The starting design is a 78-residue helical minibinder set against a helix-turn-helix transcriptional regulator from Microvirga.

Target sequence: MMLTHQKLWQAIDTVAENCSLTASGLARKCGLDATTFNASKRISPDGRERWPSTETLSKVLEVAGMDLVAFGELVNSLPENPKPQPQKRRREIVQEAAKA

Starting design: SDEEERRARRAIRRARRLIRRLLREVGGGAPVDEALRRFSRLAKGLDDEESEQRFNEAFYQLVVVVAEARREQRRAAQ

Computed backbone of the complex, before any changes:
Amino acid sequence: MMLTHQKLWQAIDTVAENCSLTASGLARKCGLDATTFNASKRISPDGRERWPSTETLSKVLEVAGMDLVAFGELVNSLPENPKPQPQKRRREIVQEAAKA
Amino acid sequence: SDEEERRARRAIRRARRLIRRLLREVGGGAPVDEALRRFSRLAKGLDDEESEQRFNEAFYQLVVVVAEARREQRRAAQ
């Protein structure tokens, strides 16, 4: 199964949470701009997915006291994408259309 | 431009060191070998921002494949 952009960033958020840090707190501890891990920085203005650099990851792992295998295991332990709406059939689609 | 190239080269060297360390713990196998070949192809293309993003993604794909192989080794040993 292919790793998704969302799952990778969920892993970064989980690392911050396990360290009792916000996204900006983790960025600061890594010596990065406080906004580095903000949701707005995870997608470029033209909608392209942005993946953190290997240098950035190395700093995150150092702060968290994790090695790369542990990080990969964390990623693999996370649930897949938050529910796409394949289970939203007639009723939910009708409700959303009524709001438009 | 010259600074971007130097930064990219440093990032590649750091990524290779991390991967080397990872492989020492896990070893090889067909899925790991395939992921390494994919990563190596993408790493040769670093000449712009889009190439760097493809490299970063490929790196994470390799990491999760290697971590899965490690997990399977632990399960088989139990």
């Amino acid at each position: 199964m292919m790793l998704t952009h969302q799952k990778l960033w969920q892993a970064i958020d989980t690392v911050a949470e396990n360290c009792s840090l916000t996204a900006s707190g983790l960025a600061r501890k890594c010596g990065l701009d406080a906004t580095t891990f903000n949701a707005s920085k995870r997608i470029s203005p033209d909608g392209r997915e942005r993946w953190p650099s290997t240098e950035t990851l190395s700093k995150v792992l150092e702060v968290a006291g994790m090695d790369l295998v542990a990080f990969g295991e964390l990623v693999n332990s996370l649930p897949e994408n938050p529910k796409p709406q394949p289970q939203k059939r007639r009723r939910e689609i009708v409700q959303e259309a009524a709001k438009a | 431009s010259d600074e971007e190239e130097r930064r990219a080269r440093r990032a590649i060297r750091r990524a290779r060191r991390l991967i080397r360390r990872l492989l020492r713990e896990v070893g090889g196998g067909a899925p790991v070998d395939e992921a390494l070949r994919r990563f190596s192809r993408l790493a040769k293309g670093l000449d712009d921002e889009e190439s760097e993003q493809r490299f970063n993604e490929a790196f994470y794909q390799l990491v999760v494949v290697v971590a899965e192989a490690r997990r399977e080794q632990r399960r088989a040993a139990q």

The binder's first helix lies against the target's Thr54, Glu55, Leu68 and Val69. Its third helix runs from the target's Arg48 and Arg50, past Trp51 and a hydrophobic patch, to Glu73 and Asn76. All structures and binding outcomes here come from computation, not experiment. Each step mutates the best design so far and is compared with it.

## Positions 53 and 61

What happens with tryptophan in place of Gln53 and threonine in place of Gln61? The glutamines hydrogen-bond to the target's backbone at Trp51 and Leu3, respectively.

Computed binding drops sharply, and no reliable pose emerges. Neither replacement offers glutamine's long, flexible amide, which may be needed to reach those backbone groups.

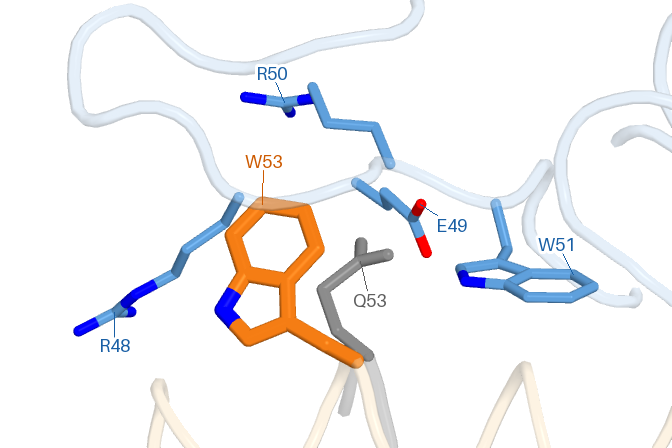
Tryptophan (orange) in place of Gln53 (gray), with target residues Arg48 to Trp51 in blue. These views use one predicted model apiece and draw its polar contacts as dashes; the text follows the consensus of the predictions, so the two can differ.

## Positions 70 and 74

What about lysine in place of Arg70, which rests on the target's Val69, and serine in place of Arg74, which pairs with its Glu73?

Computed binding holds about level, and the starting design stays. Lysine keeps the Val69 contact while serine loses the salt bridge, suggesting that this charge pair adds little.

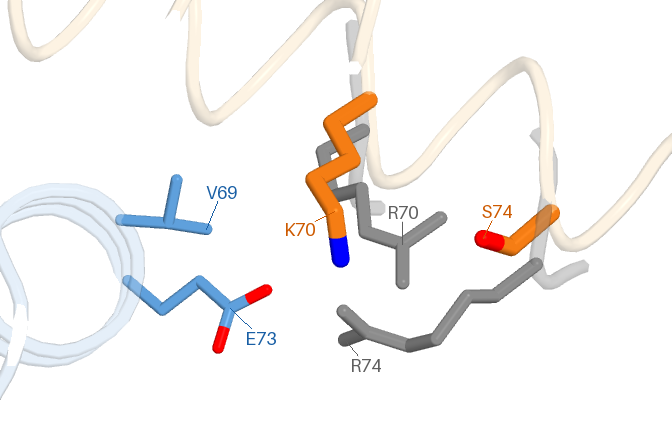
Lysine in place of Arg70 and serine in place of Arg74, with the target's Val69 and Glu73.

## Positions 27 and 32

What comes of methionine in place of Gly27 and glutamine in place of Val32? Neither original residue steadily touches the target.

Computed binding goes up, and both mutations carry forward. Gln32, on the second helix, hydrogen-bonds to the target's backbone at Met66 and Leu68, while Met27 has no steady contact here. The binder's Leu36 gains the target's Thr54 and Ser58 as its Leu22 leaves Leu68 and Val69. The second helix seems to take over from the first, plausibly anchored by the new amide, though neither mutation is tested alone.

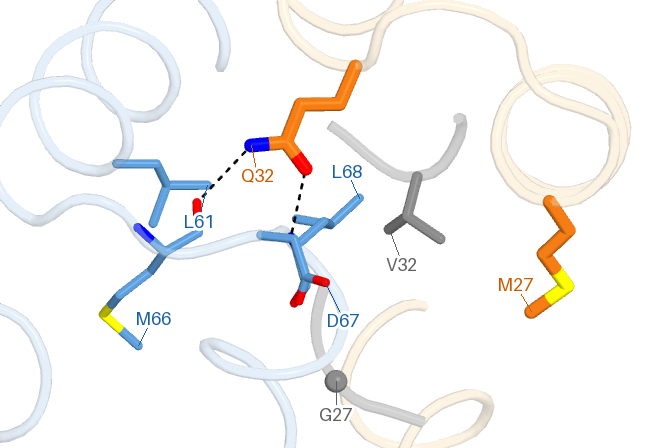
Glutamine in place of Val32 and methionine in place of Gly27, with the old binder laid onto the new pose near the target's Met66, Asp67 and Leu68.

## Positions 40 and 43

How does the design fare with isoleucine in place of Ser40 and glycine in place of Ala43? Ser40 touches the target's Glu55 and bonds through its own backbone to Thr54; Ala43 has no steady contact.

Computed binding goes down. Isoleucine touches both target residues but lacks the hydrogen bond, and the binder's Leu36 loses Thr54. Extra bulk may push the helix away, and glycine may loosen it.

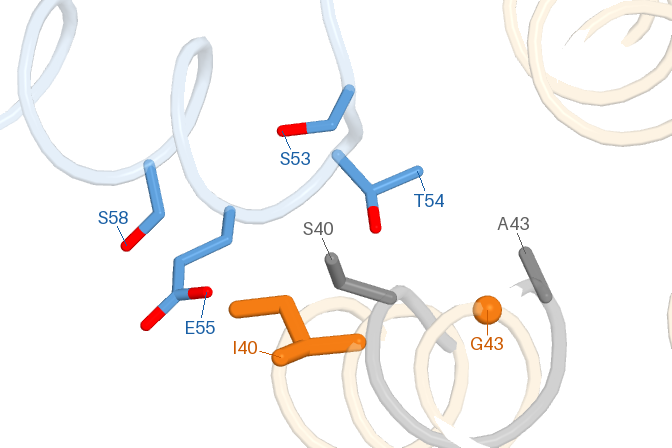
Isoleucine in place of Ser40 and glycine in place of Ala43, with the target's Thr54 and Glu55.

## Positions 40 and 57

What if isoleucine in place of Ser40 comes with arginine in place of Glu57, which lies against the target's Trp51?

The result is lower computed binding. Arginine keeps Trp51 and adds a salt bridge to the target's Glu49, but the binder's hydrogen bonds from positions 36 and 40 to Thr54 disappear again. That repeated loss points toward the isoleucine.

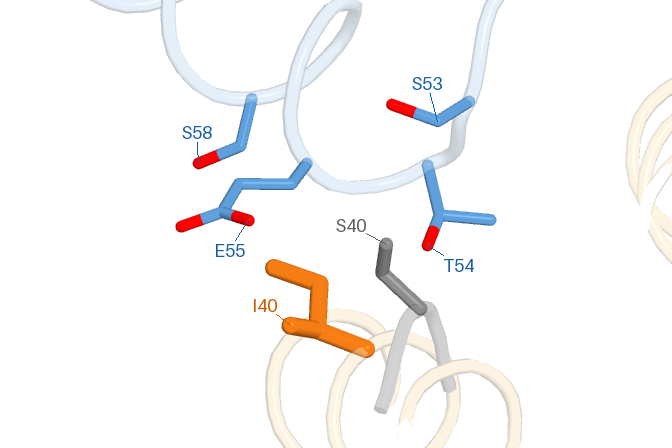
Isoleucine in place of Ser40, beside the target's Ser53, Thr54, Glu55 and Ser58.

## Positions 40 and 59

What follows from threonine in place of Ser40, beside the target's Thr54, and glutamine in place of Phe59, which covers its Thr54, Leu57 and Leu68?

Computed binding falls a long way. Threonine only grazes Thr54, while glutamine hydrogen-bonds to it but leaves both leucines. A polar amide is probably a poor substitute for a ring on this greasy surface.

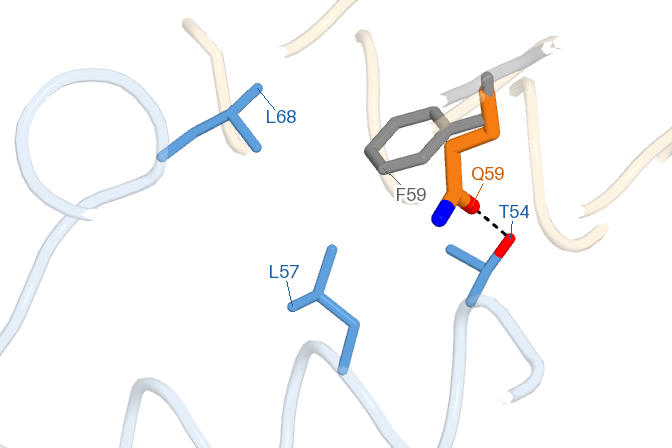
Glutamine in place of Phe59, with the target's Thr54, Leu57 and Leu68.

## Positions 56 and 60

What about valine in place of Asn56 and serine in place of Tyr60? Asn56 bonds to the target's Trp51 backbone. Tyr60 bonds to the Pro52 backbone and nestles among the target's Leu8, Trp51, Pro52, Leu57 and Phe71.

Down goes computed binding, steeply, with no dependable pose. Valine's side chain cannot hydrogen-bond, and serine is presumably too small to fill the tyrosine's pocket.

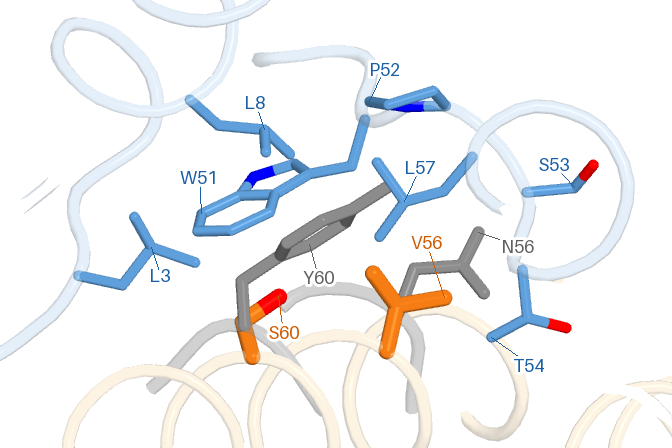
Serine in place of Tyr60 and valine in place of Asn56, with the target's Leu8, Trp51, Pro52 and Leu57.

## Positions 23 and 49

What is the effect of histidine in place of Leu23, which brushes the target's Leu68, and isoleucine in place of Glu49, which pairs with its Arg50?

Computed binding goes down heavily. Neither new residue holds a contact, the binder shifts, and its Gln32 loses both backbone hydrogen bonds. The lost charge pair or disturbed packing around the binder's first helix could be responsible.

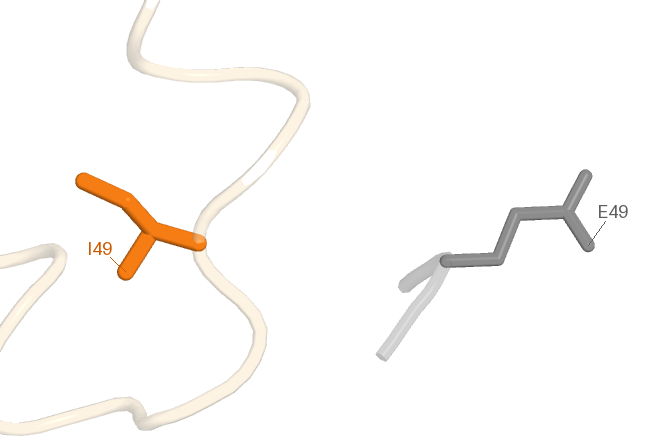
Isoleucine in place of Glu49, with the old binder laid onto the new pose and no target residue close enough to draw.

## Positions 43, 44 and 62

What happens with glycine in place of Ala43, asparagine in place of Lys44 and methionine in place of Leu62? Of these, only Lys44 steadily meets the target, in a salt bridge with Glu55.

There is a large drop in computed binding. The short, neutral asparagine scarcely reaches Glu55, and the binder's Leu36 loses Thr54. The missing charge and a more flexible helix may both contribute.

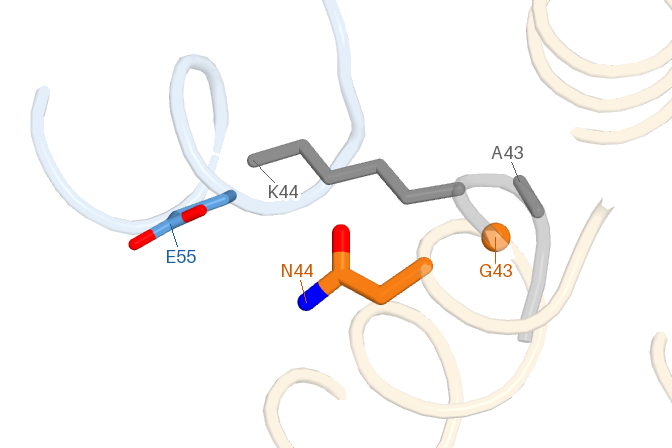
Asparagine in place of Lys44 and glycine in place of Ala43, with the target's Glu55.

## Positions 39 and 59

How do histidine in place of Phe39 and tyrosine in place of Phe59 fare? Both phenylalanines touch the target's Thr54, and Phe59 also covers its Leu57 and Leu68.

Computed binding sinks far lower. Histidine gains a hydrogen bond to Thr54, but tyrosine loses Leu57 and the binder's Asn56 lets go of the target's Trp51. As with glutamine at 59, added polarity seems unwelcome here.

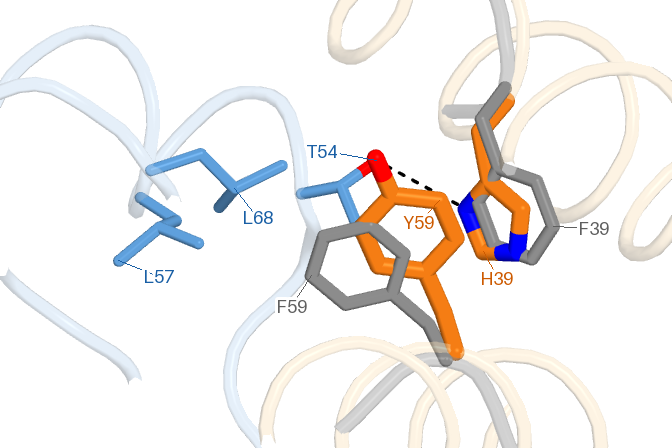
Tyrosine in place of Phe59 and histidine in place of Phe39, with the target's Thr54, Leu57 and Leu68.

## Positions 57 and 68

What about arginine in place of Glu57, against the target's Trp51, and aspartate in place of Glu68, which skims its Asn76?

Computed binding declines. Both positions keep their contacts, though the binder's Gln61 stops resting on the target's Leu3. These small differences leave the decline largely unexplained.

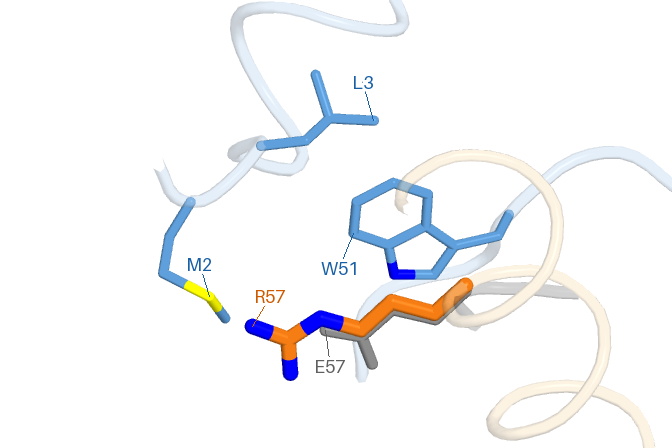
Arginine in place of Glu57, with the target's Met2, Leu3 and Trp51.

## Positions 40 and 53

What comes of methionine in place of Ser40, beside the target's Thr54 and Glu55, and glycine in place of Gln53, which touches its Arg50 and bonds to the Trp51 backbone?

This pair takes computed binding far down. Methionine, like isoleucine, is accompanied by lost hydrogen bonds to Thr54, and glycine hardly meets Trp51. Both the second and third helices probably lose a foothold.

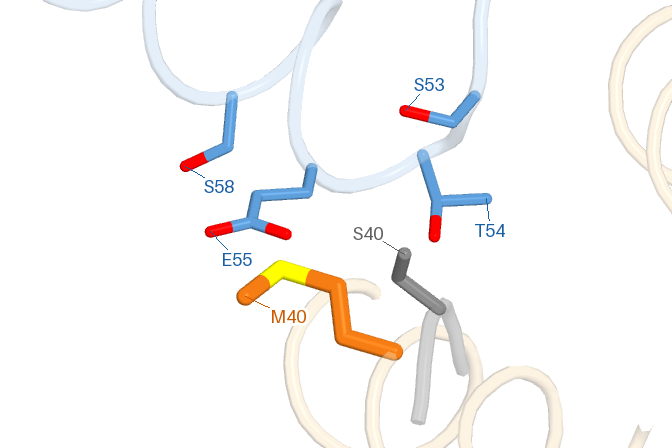
Methionine in place of Ser40, beside the target's Ser53, Thr54, Glu55 and Ser58.

## Positions 18 and 68

What follows from isoleucine in place of Leu18, now without a steady target contact, and alanine in place of Glu68, which just grazes the target's Asn76?

Computed binding rises, and both mutations are kept. The contacts stay essentially the same and do not explain the gain. Alanine may help by stabilizing the binder's helix.

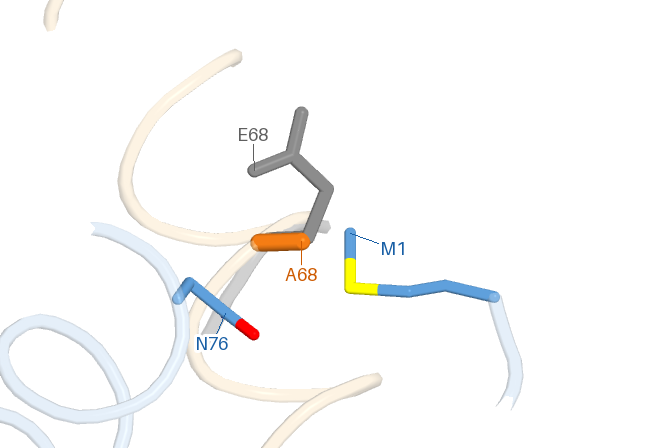
Alanine in place of Glu68, with the target's Met1 and Asn76.

## Positions 40 and 57 again

On this updated design, what do isoleucine in place of Ser40 and arginine in place of Glu57 do? The old residues still meet the target at Thr54 and Glu55, and at Trp51, respectively.

Computed binding goes down by a wide margin. Arginine touches Trp51 without the earlier salt bridge, and the hydrogen bonds to Thr54 vanish once more. Crowding at position 40 remains the likeliest reason.

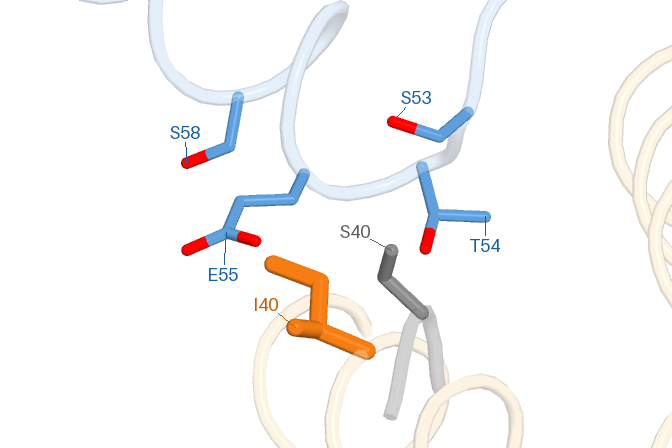
Isoleucine in place of Ser40 on the updated design, with the target's Thr54, Glu55 and Ser58.

## Positions 53, 56 and 60

What happens with tryptophan in place of Gln53, leucine in place of Asn56 and leucine in place of Tyr60? All three originals bond to the target's backbone at Trp51 or Pro52.

Computed binding plunges, and no pose can be trusted. Hydrophobic bulk apparently cannot stand in for these well-placed polar groups.

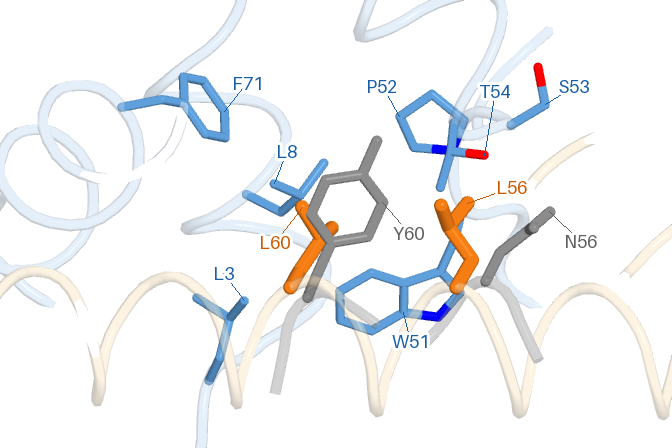
Leucine in place of both Tyr60 and Asn56, laid onto the earlier design's pose near the target's Leu8, Trp51, Pro52 and Phe71.

## Positions 32 and 53

What about lysine in place of Gln32 and leucine in place of Gln53? The former glutamine bonds to the target's backbone at Met66 and Leu68, the latter at Trp51.

Computed binding ends up much lower. Lysine keeps only the Met66 bond, and leucine touches the target's Arg48 instead of Arg50 and Trp51. An amide both donates and accepts hydrogen bonds, which may be why glutamine suits these sites.

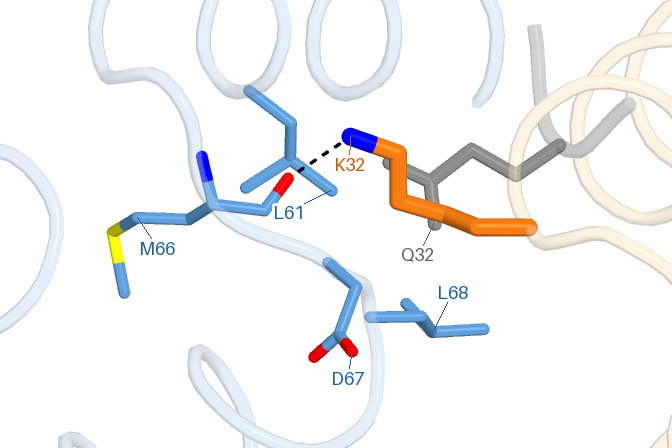
Lysine in place of Gln32, with the target's Met66, Asp67 and Leu68.

## Positions 27 and 64

How does the design respond to leucine in place of Met27, which now touches the target's Val69, and proline in place of Val64? Val64 meets the target's Leu3 and Val75, and its backbone bonds to Asn76.

Computed binding goes down. Leucine barely reaches Val69, proline loses Val75, and the binder's Val63 comes off the target's Leu68. Proline may distort the third helix.

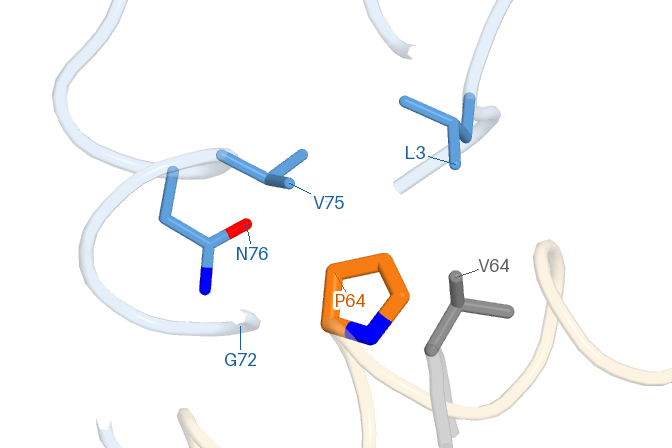
Proline in place of Val64, with the target's Leu3, Gly72, Val75 and Asn76.

## Positions 54, 57 and 64

What comes of leucine in place of Arg54, arginine in place of Glu57 and serine in place of Val64? Arg54 has no steady contact, Glu57 touches the target's Trp51, and Val64 sits by its Leu3, Val75 and Asn76.

Computed binding goes up, and all three mutations are kept. Leucine stays clear of the target and arginine stays on Trp51. Serine gives up the hydrophobic contacts but adds a side-chain hydrogen bond to Asn76, a plausible though unisolated source of the gain. Arginine at 57 appears in both weaker and stronger variants, so its own effect is unsettled.

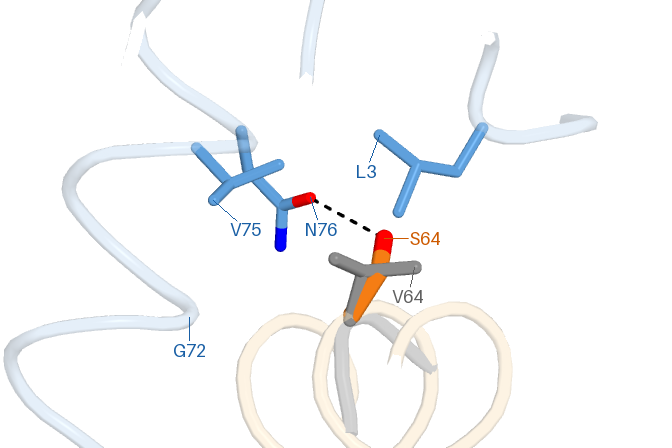
Serine in place of Val64, with the target's Leu3, Gly72, Val75 and Asn76.

## The resulting design

This last variant is the best overall, with a confidently modelled interface and computed binding far above the start. It carries Ile18, Met27, Gln32, Leu54, Arg57, Ser64 and Ala68.

Its sequence: SDEEERRARRAIRRARRIIRRLLREVMGGAPQDEALRRFSRLAKGLDDEESEQLFNRAFYQLVSVVAAARREQRRAAQ

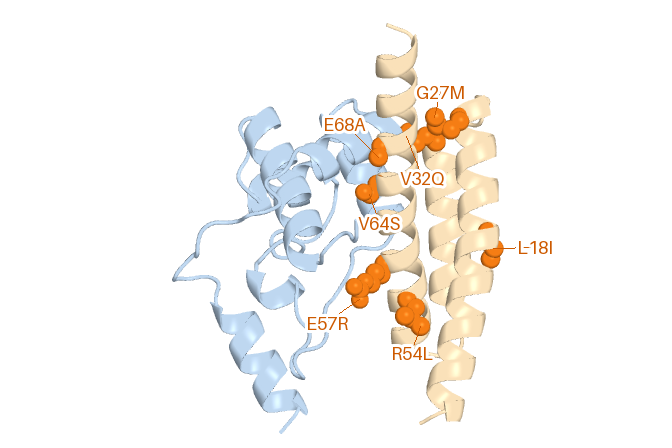
The whole complex, with the target pale blue, the binder pale orange and the side chains that differ from the start as orange spheres.

## What this target wants

The predictions favor a binder that engages through its second and third helices. At the center, Tyr60 fills the pocket by the target's Trp51 and Pro52, and Phe59 covers its Leu57 and Leu68. Around them, the amides of the binder's Gln32, Gln53, Asn56 and Gln61 bond to exposed target backbone.

Near the target's Thr54, the favored binder residues are nonpolar Leu36 and Phe39 and a small serine at 40. Lys44 complements the target's Glu55, Glu49 and Glu50 face its Arg50 and Arg48, and Ser64 offers a hydroxyl to its Asn76. The binder's Arg74 appears dispensable.

Because the mutations come in groups, individual roles remain inferences. With that caution, the predictions argue against larger side chains at binder position 40, polar groups at 39 and 59, replacing Tyr60 or the backbone-binding amides, and putting glycine or proline within the contacting helices.